# A minibinder for a YprB ribonuclease H-like protein

The surface covered by the starting binder was a largely helical patch on the YprB ribonuclease H-like domain-containing protein from Poribacteria bacterium. Aromatic and aliphatic side chains lay along it, bordered by polar and charged ones. A structure prediction model's assessment of the interface was the basis for judging every substitution, so all structures and outcomes here were computed, not measured.

Target sequence: MPIKVRYVIFEIRAVPQTRTCENSMKIVVIDTETIRWSEEVPGRWANVESFGLTILVIGIPNNDSLEFQVCSPNYADHLSRLQLQFSDRETIETTLNEAERIVSFNADNFDFQILESAQFDVQQWKGKSFDILTQFTQRTGHRINLENLAKTQFGSSKTFITAKQAVEFWRAGLELMRGWSGKNADKQYSDTFCRNVAKHLFQEVVEYCKQDVRLTYQLYQHILENQSLSYTDRRSDTKKKIELVV

Starting binder sequence: MRRMRRSALRVLFRVAIFFAKRFGFDEDFEVLRRLKRSPESRDVIFEKLERLLEKRLEPFDFFLR

Structure prediction before any mutation:
């Protein structure tokens, strides 16, 4: 009987509640989009710096929701013409510098290299990275996609577009902004229509990226609350669970 | 000399196909196929495609104001 009582005390110690720094920890969540897909980059995933940043989205927790900062340093002129309000480089750097932890899905092997190619100094940020895919891969020995984790945990569906379509939509928007050639190409009527379609395409890419940030944040919260992560093993078509200590 | 860029027109076709798939506008596929084969000038094809897309993008137009 006494041994059983001590195990109960141990369980209580494992449960509380500690006012852990996670409850007061300043975290942000990041994701990026690119102008090229892997099939278009020589060396493919070995040459991440050549994918080309289109947008960086930062999710900033505020009580029950996320606030977003969106930055597109390579396309600021295009976005300004469309009256799309994006954060400047200084605002983004301040947010990431002040964060105590930067949460992501695959940033260790992808997004930080994309940001570095866009002239961001990423070394400080890499030092405070919490990459959910890194955590998963270290425990299982294999990779997984965000869709699998989000669907298994929450029943969440992805957005209507895919990652490849996000690349294609951004390029399509840029092409529409060029619309007509020559010095007399600027017909108010036709040019306005193409710019309106381009604006919509860029907004679809932004919303796609925001959704990945939301799902990544939900996964992070799940890990903090449950110290575990469930996934669907594609070979057996069965649900499996891993333990995550952080 | 002004002319519609070929690549911009191709993009508008791809956008129209995307919305037809997303929202189930199955009749648009045949319209788009006929426009793609049309012997008309690019300006006429653009005007027809513009009218189709304006009709289909109307629910999203509030983002453009």
């Amino acid at each position: 009987m006494p041994i059983k009582v001590r195990y109960v005390i141990f369980e209580i110690r494992a449960v509380p509640q500690t006012r852990t720094c996670e409850n007061s920890m300043k975290i942000v969540v990041i994701d990026t989009e690119t102008i090229r897909w892997s099939e278009e980059v020589p060396g493919r995933w070995a040459n991440v710096e050549s994918f080309g940043l289109t947008i960086l989205v930062i999710g900033i927790p505020n009580n029950d929701s996320l606030e977003f900062q969106v930055c597109s340093p390579n396309y600021a002129d295009h976005l300004s013409r469309l009256q799309l309000q994006f954060s400047d480089r200084e605002t983004i750097e301040t947010t990431l510098n002040e964060a105590e932890r930067i949460v992501s899905f695959n940033a260790d092997n992808f997004d930080f290299q994309i940001l570095e190619s866009a002239q961001f100094d990423v070394q400080q940020w890499k030092g405070k990275s919490f990459d959910i895919l890194t955590q998963f891969t270290q425990r299982t020995g294999h990779r997984i996609n965000l869709e699998n984790l989000a669907k298994t945990q929450f029943g969440s569906s992805k957005t209507f577009i895919t990652a490849k379509q996000a690349v294609e939509f951004w390029r399509a928007g840029l092409e529409l902004m060029r619309g007509w050639s020559g010095k007399n190409a600027d017909k108010q009527y036709s040019d306005t229509f193409c710019r309106n379609v381009a604006k919509h395409l860029f907004q679809e890419v932004v919303e796609y990226c925001k959704q990945d940030v939301r799902l990544t944040y939900q996964l992070y919260q799940h890990i903090l609350e449950n110290q575990s992560l469930s996934y669907t093993d594609r070979r057996s078509d069965t649900k499996k669970k891993i333990e995550l200590v952080v | 000399m002004r002319r519609m860029r070929r690549s911009a027109l191709r993009v508008l076709f791809r956008v129209a196909i995307f919305f037809a798939k997303r929202f189930g506008f199955d009749e648009d596929f045949e319209v788009l196929r006929r426009l793609k084969r049309s012997p008309e000038s690019r300006d006429v094809i653009f005007e027809k495609l513009e009218r189709l897309l304006e009709k289909r993008l109307e629910p999203f137009d509030f983002f453009l104001r």

Binder helix 1 lay across the target, with V11, L12 and V15 reaching target A172, L176 and V197, among others. Binder helix 3 leaned on target F193, and the C-terminal tail passed target K199 and H200. Each design was built on, and compared with, the best one so far, called the reference. Substitutions always refer to the binder.

## Helix 3 and the start of helix 1

The first design, D43->E/E50->Q, was predicted to be advantageous. Binder E50 had rested against target F193; glutamine kept that contact and also reached target Y189, forming a hydrogen bond with it. Binder D43 had made no lasting contact, and the longer glutamate only brushed target W180. The binder settled differently, bringing its F46 onto target C194 and taking its F60 off target H200. A neutral amide may suit this aromatic surface better than a carboxylate, but the substitutions were not separated. Both were carried forward.

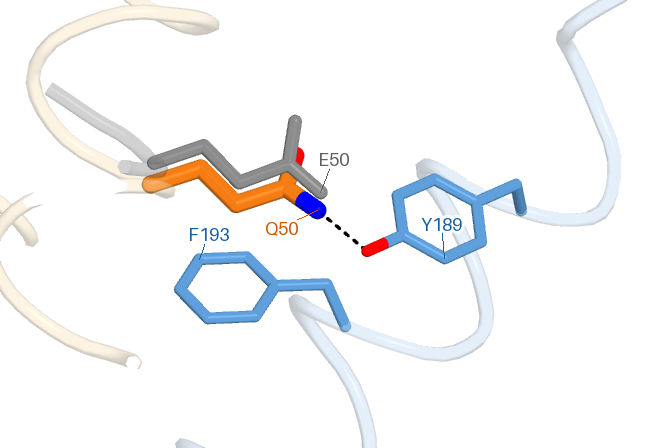
E50->Q beside target Y189 and F193, with the old side chain in gray, the new one in orange and target residues in blue. The close-ups each come from a single predicted structure, whose polar contacts are dashed; the text follows the consensus of the predictions, so the two can differ.

With F46->Q/Q50->W, predicted affinity decreased sharply. In the reference, binder F46 sat among target W180, S190, F193 and C194, while binder Q50 bonded to target Y189. The model could no longer place the binder reliably. A polar group in a mostly nonpolar site and a bulky indole in place of an amide were both plausible causes.

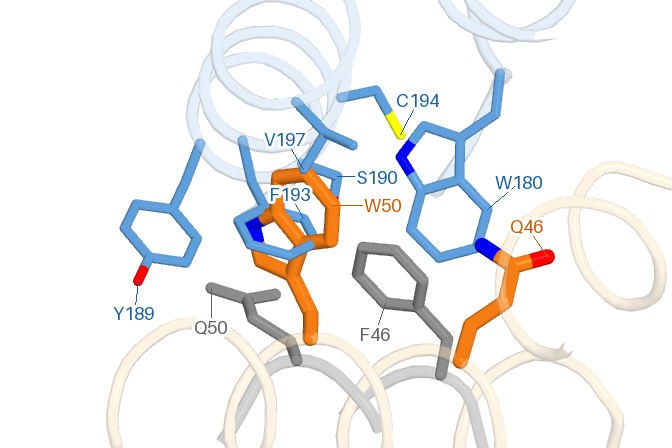
F46->Q/Q50->W laid onto the earlier design's pose, near target W180, Y189, F193 and C194.

R3->H/R22->E was computed to be tolerated, with essentially no change. Binder R3 had formed a main-chain hydrogen bond with target S181, whereas histidine only grazed target G179, W180 and S181. At the far end of helix 1, glutamate lay against target F160 as arginine had. Neither arginine seemed essential, but with no gain the reference stayed as it was.

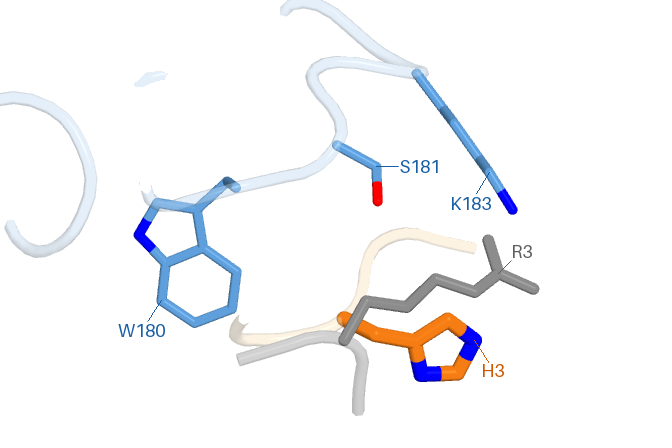
R3->H near target W180, S181 and K183.

F46->L made the binder less likely to bind, by the model. The phenyl ring had touched target W180, S190, F193 and C194, and with leucine the binder's placement became uncertain. Since leucine is also hydrophobic, the site probably needed the size or flat face of the ring as well.

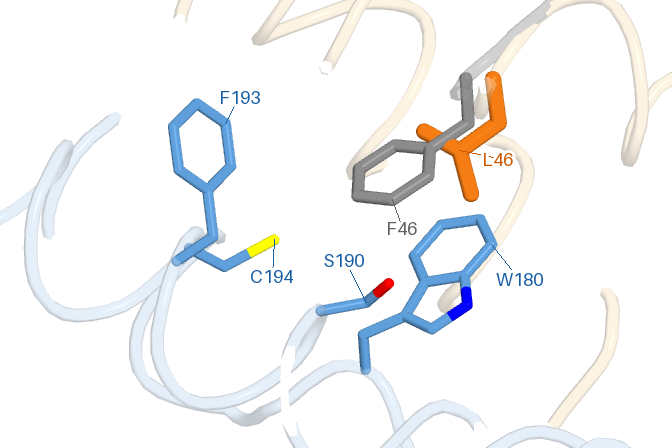
F46->L among target W180, S190, F193 and C194.

## The middle of helix 1

A large predicted loss followed L12->H. Binder L12, in the middle of helix 1, had nestled against target L176, F193 and V197, and the histidine design had no dependable binding mode. These nonpolar side chains presumably offered nothing to satisfy the nitrogens of an imidazole.

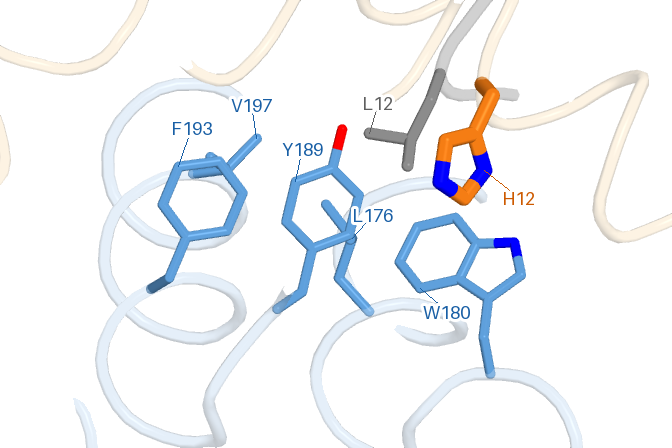
L12->H with target L176, W180, Y189, F193 and V197.

L12->Q was likewise predicted to be severely damaging. No trustworthy arrangement replaced the one in which leucine met target L176, F193 and V197. Glutamine is flexible and close to leucine in size, which suggested that burying a polar group was costly here even without a ring.

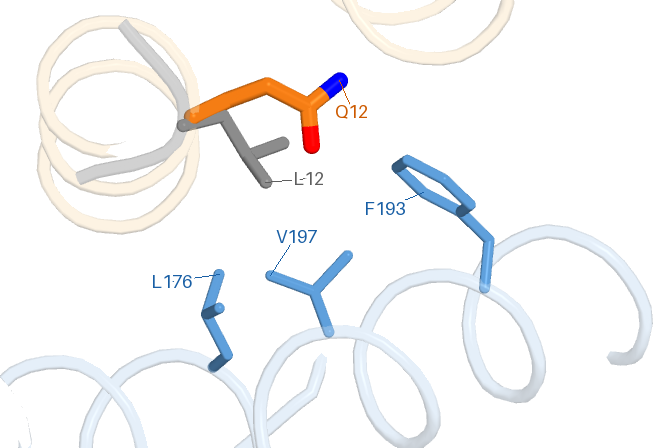
L12->Q laid onto the earlier design's pose, facing target L176, F193 and V197.

## The tail and the N-terminal end

Predicted affinity increased with F63->D. In the binder's tail, F63 had lain against target F193 and N196, but aspartate lay against target Q85 instead. The binder rearranged: its L57 and F60 came onto target H200, and the backbone of its E58 hydrogen-bonded to that histidine. Giving up an aromatic contact apparently freed the tail to take a better path, which may have mattered more than the aspartate's own contact. This design became the reference.

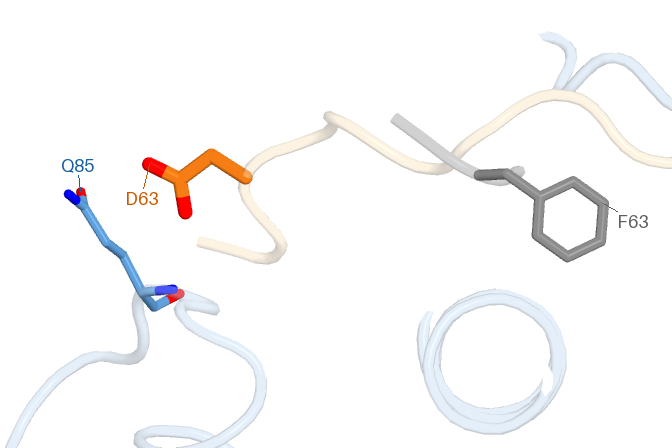
F63->D near target Q85, with the old binder laid onto the new pose.

R5->A/R65->N was computed to be favorable. Binder R5 had formed a salt bridge with target E175 but also sat against the like-charged target R178; alanine gave up both and only skimmed target W180. At the C-terminus, binder R65 had met target Q85 and F86. Asparagine stayed on F86 and hydrogen-bonded to the backbone of target V70 and to both the backbone and side chain of target S87, while its own main chain bonded to target K210.

Binder F25, K55 and R56 also picked up contacts with target V5, K4 and I3, respectively, although binder V11 left target E175. Relief of repulsion and a better anchored terminus could each have contributed, and both substitutions were kept.

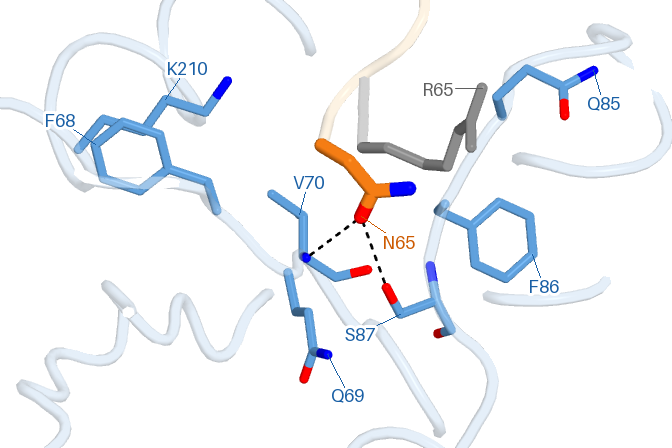
R65->N with target V70, Q85, F86, S87 and K210.

## The face of helix 3

For E43->G, the model predicted a large loss. By this stage binder E43 lay against target K183, and glycine made no steady contact. The binder moved, gaining a salt bridge from its R14 to target E168, while its F19, F23 and F25 lost contacts near the target's N-terminus. Glycine removed a carboxylate from beside a lysine and may also have loosened helix 3, since it is a poor helix former.

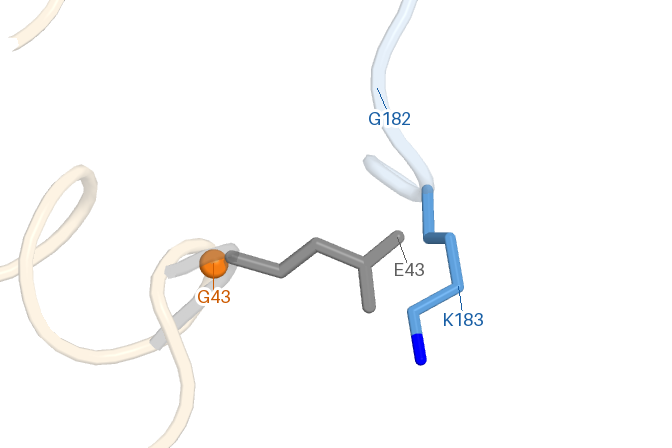
E43->G beside target G182 and K183.

Q50->L was computed to be strongly unfavorable. Binder Q50 had touched target Y189 and F193 and hydrogen-bonded to the tyrosine, whereas leucine left the model unsure where the binder belonged. Despite its aromatic neighbors, this position seemed to prefer a polar tip, a reading that also fitted the starting glutamate and the earlier tryptophan design.

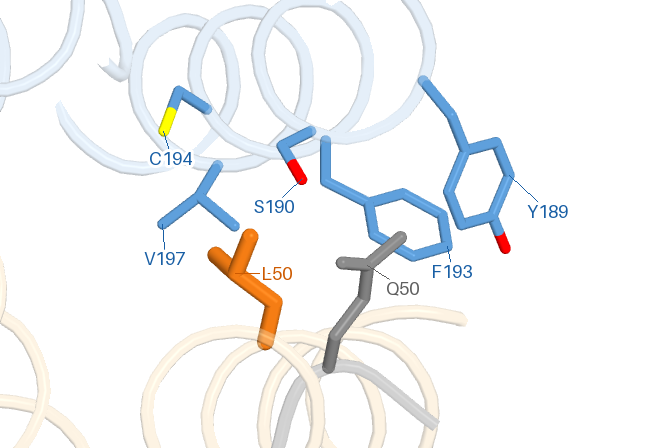
Q50->L near target Y189, S190, F193, C194 and V197.

## Helix 1 and the tail along the target helices

L57->I/E58->R was far less likely to bind, by the model. Just beyond helix 3, binder L57 had touched target V5, V197 and H200, with a backbone hydrogen bond to target N196. Isoleucine retained only V197 and H200. Arginine preserved the backbone bond from position 58 to target H200 but lost the glutamate's contact with target K4. Binder F19 and F23 also left target V5, and new contacts elsewhere did not compensate. Branching near the backbone, or a positive charge near the lysine, could have been responsible.

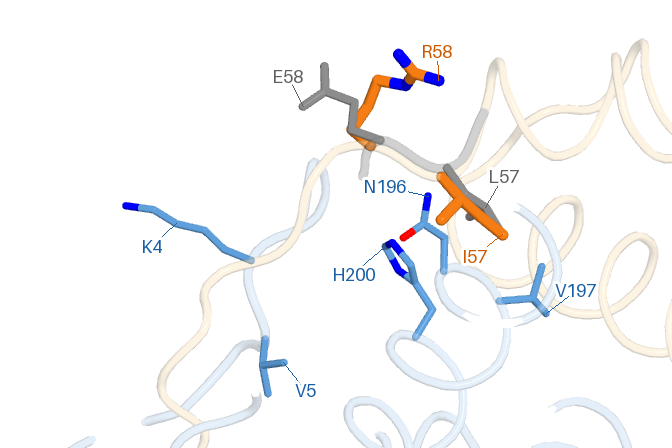
L57->I/E58->R with target K4, V5, N196, V197 and H200.

Predicted affinity fell steeply with L12->Y. Tyrosine still touched target L176 but lost the leucine's contacts with target F193 and V197, and neighboring binder V11 came away from L176. The large, hydroxyl-tipped ring probably could not seat itself there. Together with histidine and glutamine, it pointed to a site suited to a compact, nonpolar side chain.

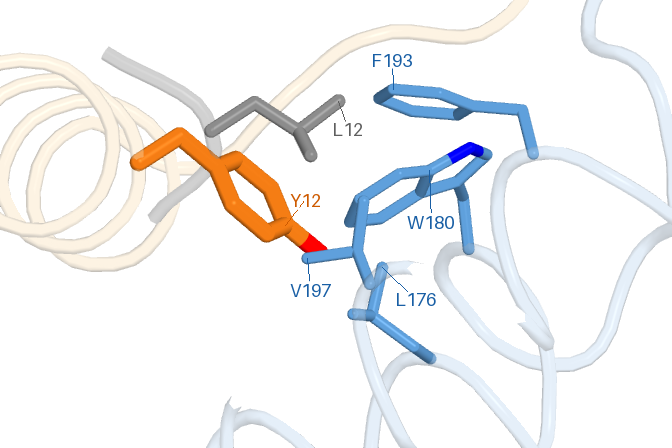
L12->Y with target L176, W180, F193 and V197.

F19->L/E58->K was predicted to be damaging. Binder F19 had reached target V5 and E204, while the shorter leucine held no stable contact. Lysine kept the backbone bond to target H200 but, like arginine before it, did not contact target K4. The binder shifted, and its F25 and K55 lost their hold on the target's N-terminus. Charge reversal was again a candidate, though it could not be separated from the loss of the ring.

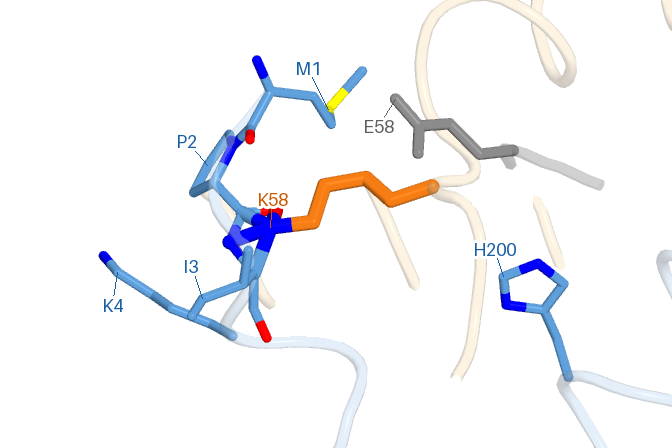
E58->K with target M1, P2, I3, K4 and H200.

D61->E/N65->S brought a large predicted loss. Binder D61 had only brushed target K199, and glutamate found no lasting partner. Serine retained none of the contacts that binder N65 had made with target V70, F86, S87 and K210, and binder K55 and R56 lost their hydrogen bonds to the target's N-terminus. Serine may have been too short to secure the tail, although the change at position 61 could also have played a part.

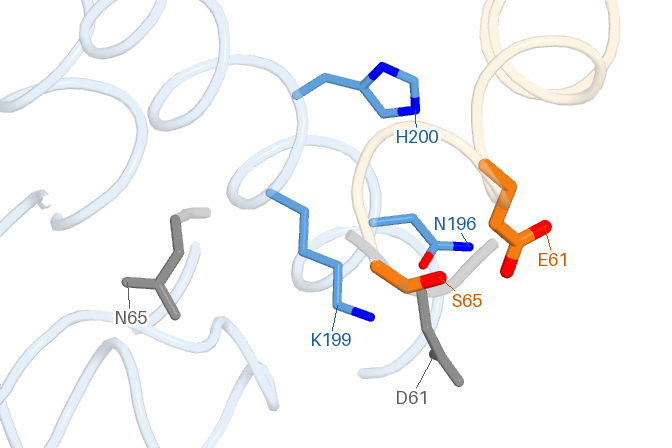
D61->E/N65->S near target N196, K199 and H200, with the old binder laid onto the new pose.

A8->I/V11->I yielded a predicted gain. In helix 1, binder A8 had touched only target W180, and isoleucine extended to target E175 and L176 as well. At position 11, isoleucine kept the valine's contacts with target A172 and L176 and added E175. Binder A5 also settled onto target W180. The extra hydrocarbon probably filled spare room along the target helix, though neither substitution was tried alone. The pair entered the reference.

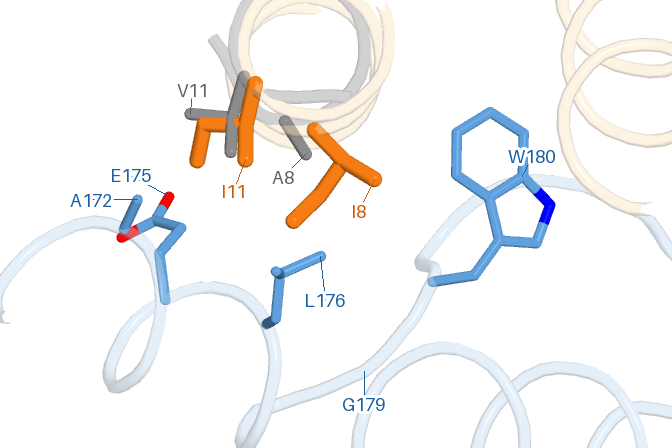
A8->I/V11->I against target A172, E175, L176 and W180.

F19->R/L57->Y was computed to be highly unfavorable. Binder F19 had rested on target E204, but arginine formed no salt bridge there and only grazed target H200. Tyrosine stayed against H200 but lost the backbone bond that binder L57 had made to target N196. Binder E58 lost its bond to H200, and binder I8 and R22 came off target E175 and E204, respectively. The disturbance thus spread through both helix 1 and the tail, and could not be assigned to either substitution.

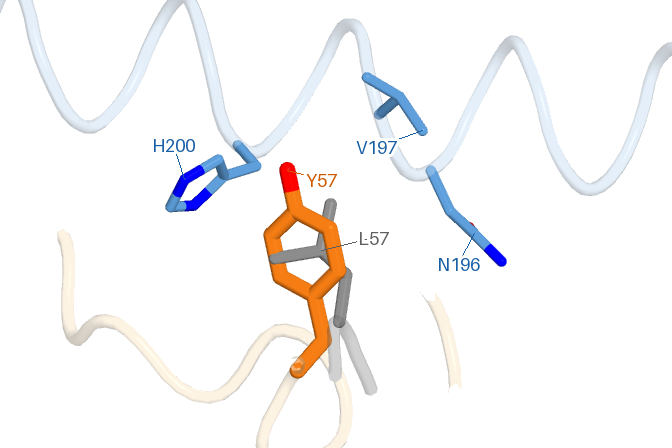
L57->Y near target N196, V197 and H200.

## The whole interface

The best design overall was the one that added A8->I/V11->I to D43->E/E50->Q, F63->D and R5->A/R65->N. By the model, it was far more likely to bind than the starting design, and its interface was predicted with confidence.

Final binder sequence: MRRMARSILRILFRVAIFFAKRFGFDEDFEVLRRLKRSPESREVIFEKLQRLLEKRLEPFDFDLN

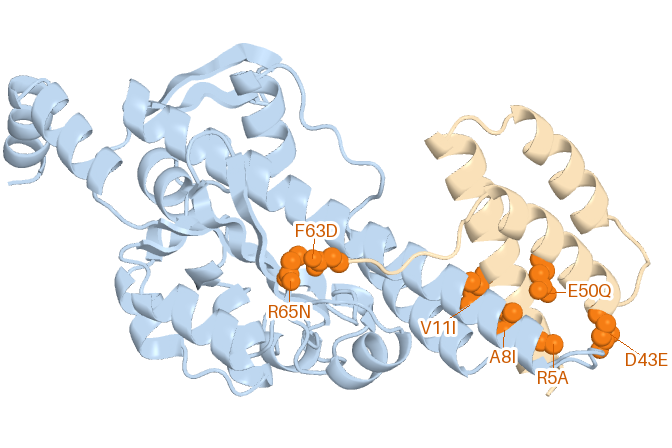
The final complex, with the target in pale blue, the binder in pale orange and the side chains that differ from the start as orange spheres.

The predictions favored a hydrophobic center built from well-fitting shapes: leucine at binder position 12 against target L176, F193 and V197, phenylalanine at 46 beside target W180 and F193, and isoleucines at 8 and 11, as a pair, along target E175 and L176. At the rim they favored polar side chains, with binder E43 by target K183 and binder Q50 by target Y189, although binder E54 supplied the hydrogen bond to that tyrosine in the final model.

In the tail, they favored aspartate over phenylalanine at 63. The preferred path had binder L57 and E58 bonding through their backbones to target N196 and H200, binder F62 and L64 resting on target L84, and binder N65 hydrogen-bonding to target V70 and S87.

The clearest things to avoid, by the model, were polar or bulky residues at binder position 12, and leucine at 46 or 50, as well as glycine at 43. Replacing binder F19 or L57, making position 58 positive and shortening N65 were also disfavored, but only in paired substitutions, so those cautions were less certain.